Mutating a minibinder against a MOSC domain-containing protein

The target was a MOSC domain-containing protein from an Omnitrophica bacterium, possibly a single domain of it.

Target sequence: MSDQEFSMNPQVISINISDGGIPKYPKDSIQITKAGLFGDKHNHEKHYRVIQAVSIQDIEKLTELKEDGYDLLPGATGENLTVQNLNVNNLEVGALLKFSGGVVLKLSKVRKPCYVLDSIDPKLKEDIDGRCGMYAEVVKEGVLSCNEQILLDI

Starting binder sequence: MRRFRPENLGDIVAFLEELLELMRSSDDEEVRERFYREFSNEAMRIIGIFYRRFHEDPDMVRELREIARVRDPEEGLRLLRRAYERFRRQ

Predicted starting complex, target first:
């Protein structure tokens, strides 16, 4: 009866923005455009804005990092979306994520740890590598709210 | 599937209590591991909800980071419940 999709549906846990840098701070909902989350600033080149419009991290990976001695709250690694039950690093580039409120994202690249993580701990870049989430570009704009369900395109 | 609204902190805390009791009472190790993982992720979700409300309060943020480091589910729940009771009184 229950297969993996019905027992543990992927969902949005936290939506995080900042005026630049880390940590990013949570919002209940946000407007998403082709440029990313409204009000969020990132410090990288403008030509990456579309491809890297949204960054996504699994809450399970933040939880795993407790084993390595870190206490990372949602948004601490600079991710825009903290999600549950998605396992985003195991998804392919090009995968579509359809959010229940209507937003659609397309995974675009593996997120590499950034040097700003050194301010948390010099070893964090190494420890989080390979489980630092993914970037996505925005396919369909709209308002995204916490707790929305995420459907993978079958 | 759950239609539960996650912003209702009292219901989330009650759900964590239920998961802890299911872990304690299960004879199946795979079922216990599943409930532990679900408990851990739900605890991080409630921490995120508190953080969403209180990220400008340095004492609350410090408490939430402490709770996020706790590995024992019973101690984690105790601390979360204490934080919830403080929240209700504000």

All structures and binding outcomes here were computed predictions, not experimental measurements.

Trial 1 made R52Y in the binder's second helix, where Arg52 lay against the target's Pro26 and Cys146 and formed a salt bridge with its Asp28. Compared with the starting design, predicted binding was worse. No reliable pose emerged, but losing the charge that paired with Asp28 was a likely cause.

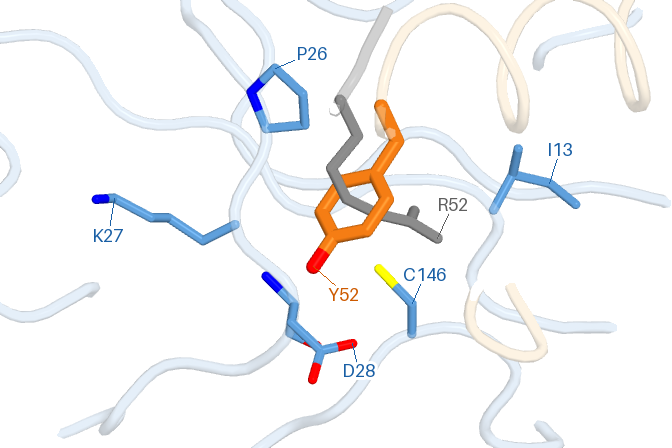
R52Y beside target Pro26, Asp28 and Cys146, with the old side chain gray, the new one orange and target residues blue. Here and below, any dashes link polar atoms that lie close in one sampled model; the text counts only contacts that most of the models share.

Trial 2 tried I47F at a second-helix isoleucine that grazed target Leu73. Modelled with the target, the variant seemed a weaker binder. Its placement was uncertain, though the rigid ring may have needed more room than was available.

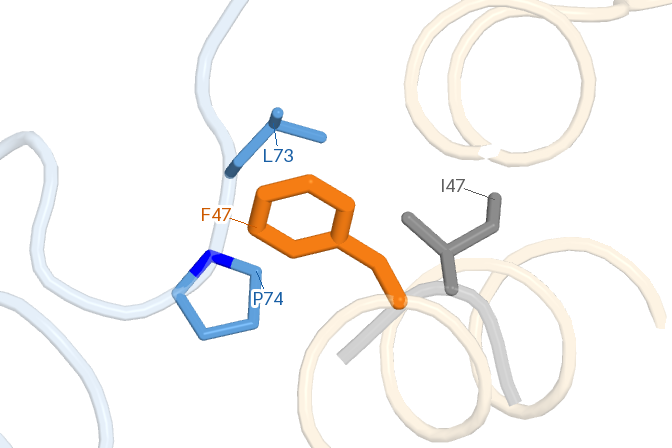
I47F near target Leu73 and Pro74.

Trial 3 introduced M44D on the same helix, where methionine rested on target Ile59. Predicted binding deteriorated sharply, leaving no trustworthy pose. A short, charged aspartate was probably costly to strip of water against this hydrophobic surface.

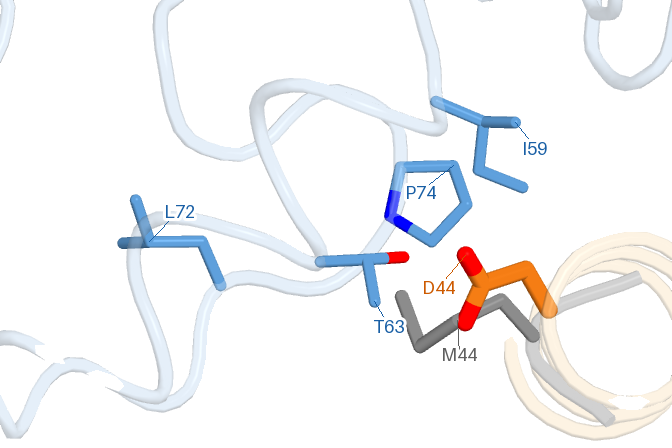
M44D laid onto the earlier design's pose, with target Ile59, Thr63, Leu72 and Pro74.

Trial 4 made E42P at a glutamate that only brushed target Gln84. Relative to the current lead, still the starting design, computed binding fell steeply. The complex could not be placed with confidence. Proline lacks the backbone hydrogen that a helix needs for bonding, so it plausibly disrupted the second helix.

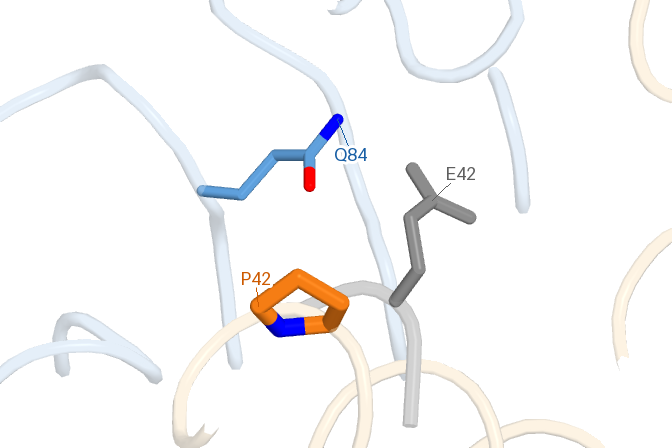
E42P beside target Gln84.

Trial 5 paired P6A in the first helix with R45Q in the second. The proline had touched target Asn147, and the arginine target Ile13. This binder was predicted to engage less tightly than the current lead. With two mutations and no dependable pose, the cause remained open.

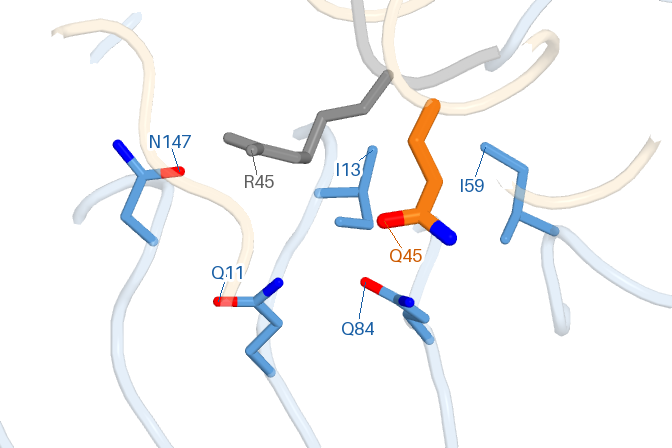
R45Q among target Gln11, Ile13, Ile59, Gln84 and Asn147.

Trial 6 tested N41I, replacing a second-helix asparagine that leaned on target Glu60. The prediction came out better, and this variant became the current lead. Ile41 kept that contact and reached target Thr63 and Gln84, while binder Glu42 gained a hydrogen bond to the same glutamine. Isoleucine probably covered the nonpolar parts of these side chains better than asparagine had.

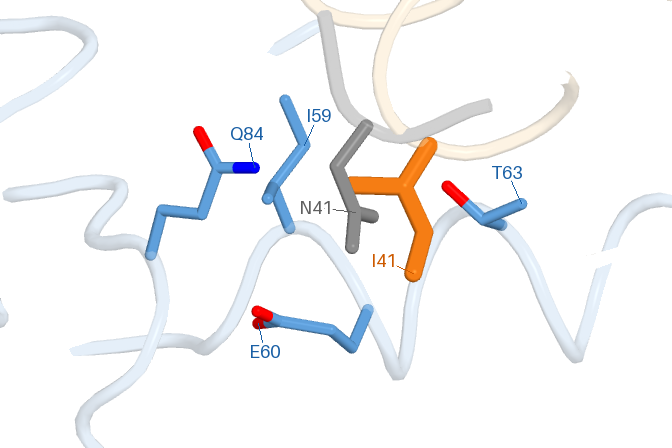
N41I with target Ile59, Glu60, Thr63 and Gln84.

Trial 7 combined R5Q and R45V. Binder Arg5, in a loop, had hydrogen-bonded to the target's Ser7 backbone and Gln84, while binder Arg45 lay on target Ile13. The modelled variant appeared to bind more strongly, so both mutations were carried forward. Gln5 merely skimmed target Asn147, but Val45 nestled against target Ile13 and Ile59, and binder Met44 reached target Thr63. Binder Ile41 lost touch with target Gln84, and binder Arg71 lost a salt bridge to target Glu67. A hydrophobic match between valine and the isoleucines was a plausible explanation, although neither mutation was tested alone.

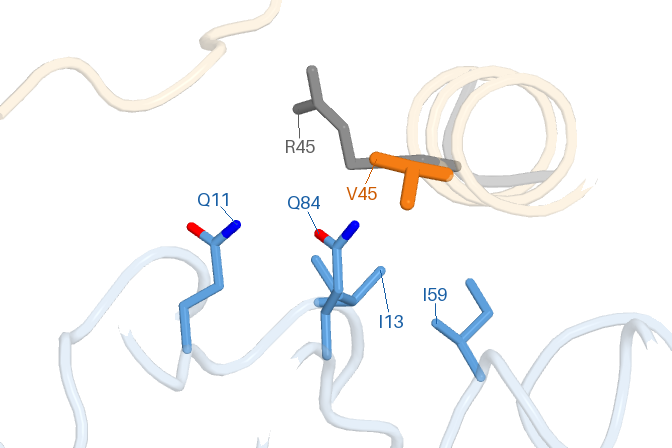
R45V with target Gln11, Ile13, Ile59 and Gln84.

Trial 8 made M44K, at a methionine now touching target Ile59 and Thr63. Expected binding dropped a long way, and no convincing pose was found. With both charges faring badly here, the site seemed to need a nonpolar side chain.

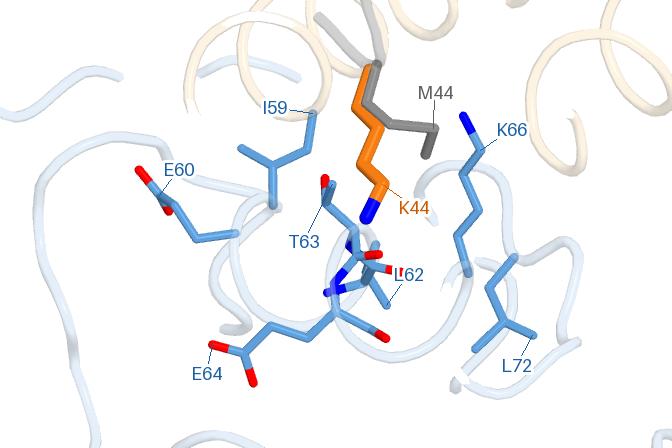
M44K laid onto the earlier design's pose, near target Ile59, Glu60, Thr63 and Lys66.

Trial 9 joined R52E with R69H. Binder Arg52 had contacted the target's Pro26 and Cys146, hydrogen-bonded to its Ile13 backbone and paired with its Asp28. Arg69, in the binder's third helix, had formed a salt bridge with target Asp71. Against the current lead, predicted binding declined. Glu52 still touched Pro26 but put a negative charge beside Asp28, and His69 met Asp71 without a salt bridge. Poorer charge matching at either site, or both, was probably responsible.

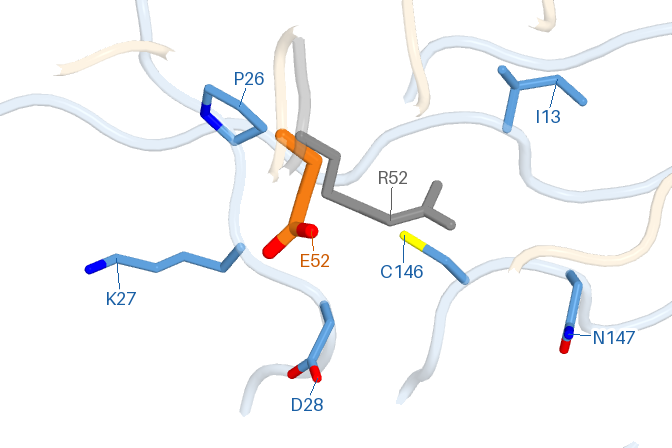
R52E near target Ile13, Pro26, Asp28 and Cys146.

Trial 10 placed E18M in the first helix, at a position with no lasting target contact. The variant was predicted to bind about as tightly as the current lead and was not kept. Methionine found no steady partner either, which likely explained the result.

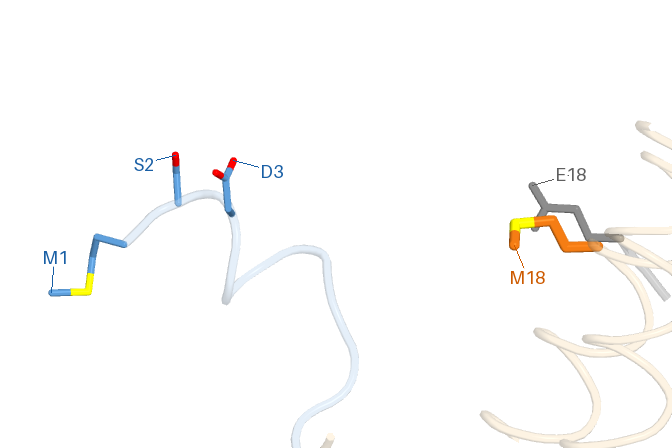
E18M with target Met1, Ser2 and Asp3.

Trial 11 brought together E30R, H55Y and V70I. In the binder, second-helix Glu30 had no stable target contact, while loop residues His55 and Val70 respectively rested on target Pro26 and grazed target Lys66. The prediction was roughly equivalent, so the current lead stayed. Arg30 found no regular partner, Tyr55 covered target Tyr25 as well as Pro26, and the Ile70 backbone hydrogen-bonded to Lys66. These added contacts brought no evident net benefit.

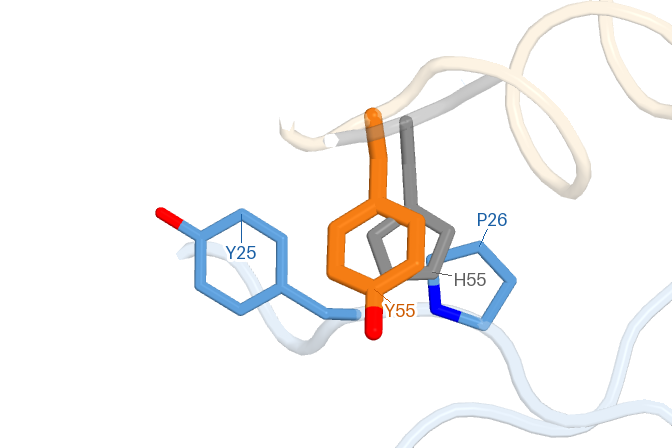
H55Y beside target Tyr25 and Pro26.

Trial 12 made V45D, where valine sat against target Ile13 and Ile59. In the modelled complex, this looked like a weaker binder. The pose shifted, and Asp45 hydrogen-bonded to target Gln84 while binder Glu42 lost its own bond to that residue. Giving up hydrophobic packing for a borrowed hydrogen bond was apparently a poor trade.

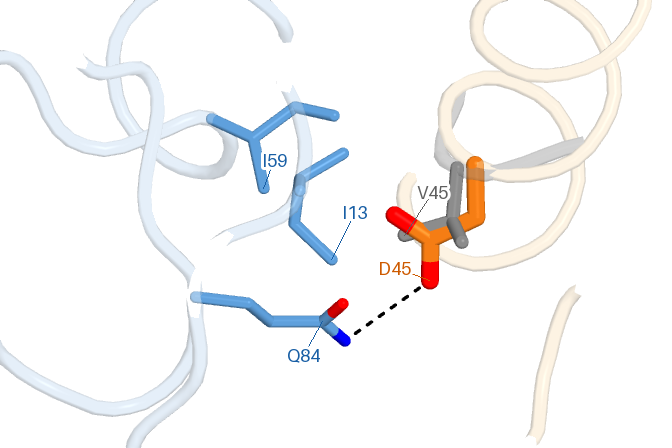
V45D with target Ile13, Ile59 and Gln84.

Trial 13 combined F4L in a loop with S40D and Y51H in the second helix. The phenylalanine had brushed target Asn147, the serine had skimmed target Thr63 and Glu67, and the tyrosine had lain on target Pro26 and Leu73. Predicted binding held about steady, and none was retained. Leu4 touched target Gln11 and made a backbone hydrogen bond to Asn147, Asp40 met Thr63 and formed a salt bridge with target Lys66, and His51 kept the tyrosine's partners. Losses elsewhere may have offset the gains: binder Met44 left Thr63, and binder Arg71 lost a hydrogen bond to the Glu67 backbone.

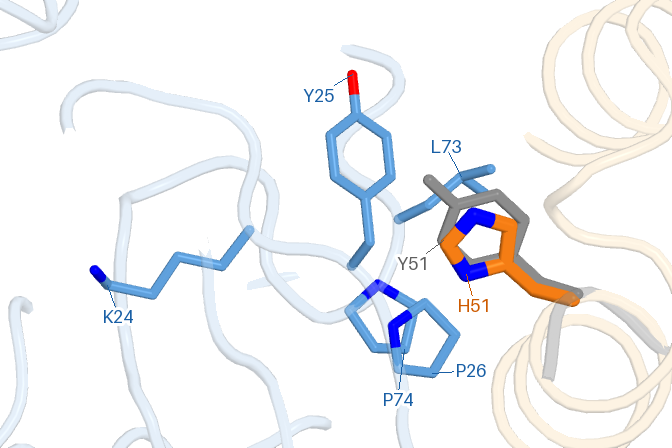
Y51H near target Tyr25, Pro26, Leu73 and Pro74.

Trial 14 tried R71T at the loop arginine that hydrogen-bonded to the backbone of target Glu67. Computed binding was essentially unchanged, and the current lead stood. Thr71 leaned on target Lys66 instead, suggesting that the arginine's bond was replaceable.

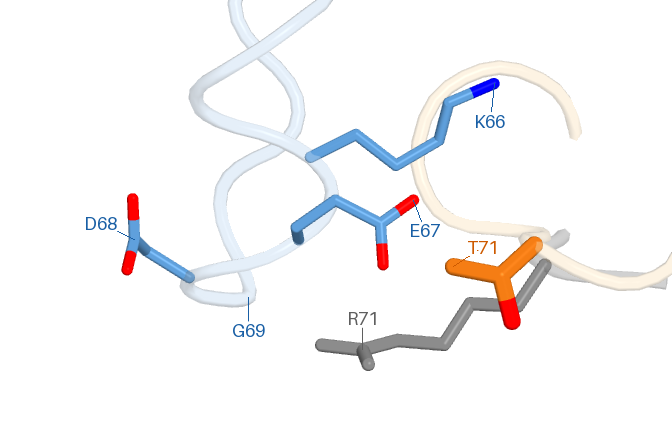
R71T with target Lys66, Glu67, Asp68 and Gly69.

Trial 15 paired S25G with V70I. The first-helix serine had no consistent target contact, and the valine lightly touched target Lys66. This binder was expected to engage about as tightly as the current lead and was set aside. Neither position changed its contacts, probably because both lay outside the core of the interface.

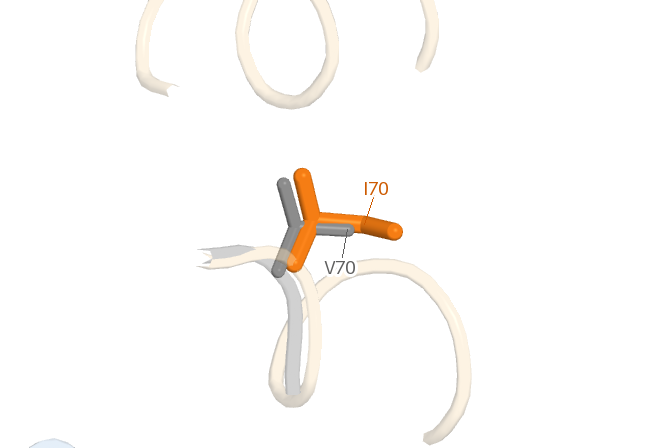
V70I, with no target residue close enough to be drawn.

Trial 16 combined I12Q, H55Y and A68L. In the binder, first-helix Ile12 had no steady target partner, His55 lay on target Pro26, and third-helix Ala68 just reached target Lys66 and Leu73. Predicted binding was better, making this the current lead. Gln12 still had no steady contact, Tyr55 added target Tyr25, and Leu68 settled against target Lys66, Asp71 and Leu73, although binder Met44 lost target Thr63. Since H55Y had also appeared in the neutral trial 11, leucine filling the space beyond alanine was an appealing explanation, but no variant isolated it.

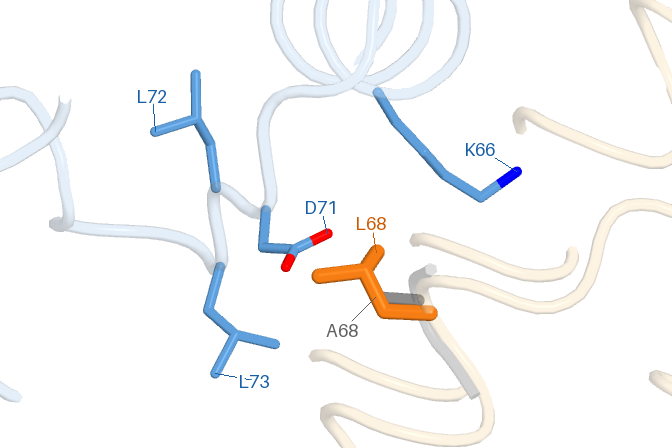
A68L among target Lys66, Asp71, Leu72 and Leu73.

That design was the best overall, carrying R5Q, I12Q, N41I, R45V, H55Y and A68L. It had a confidently modelled interface and was predicted to bind far better than the start.

Final binder sequence: MRRFQPENLGDQVAFLEELLELMRSSDDEEVRERFYREFSIEAMVIIGIFYRRFYEDPDMVRELREILRVRDPEEGLRLLRRAYERFRRQ

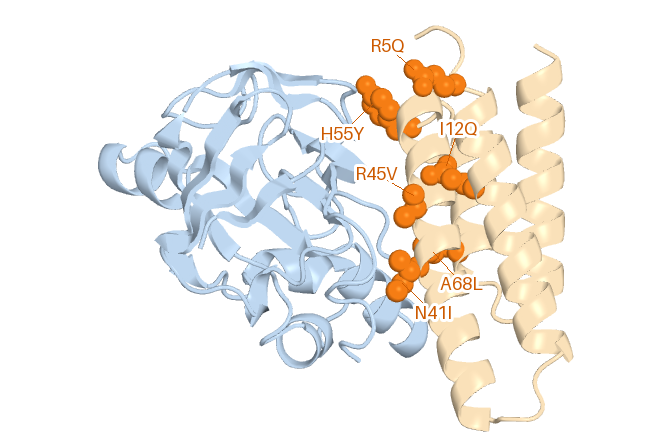
The whole final complex, with the target pale blue, the binder pale orange and side chains that differ from the start as orange spheres.

For this target, the predictions favored a nonpolar patch on the binder's second helix: Ile41 against target Glu60 and Thr63, Met44 on target Ile59, and Val45 on target Ile13 and Ile59. Of the gains, only N41I was shown on its own. The best design also placed aromatic rings at binder positions 51 and 55 around target Pro26, and a leucine at 68 against target Leu73, though their separate contributions were unresolved.

Around that packing, the predictions favored binder Arg52 facing target Asp28 and, less certainly, binder Arg69 facing target Asp71. They disfavored either charge at position 44 and proline at 42 most strongly, followed by aspartate at 45, phenylalanine at 47 and the replacements tried for Arg52.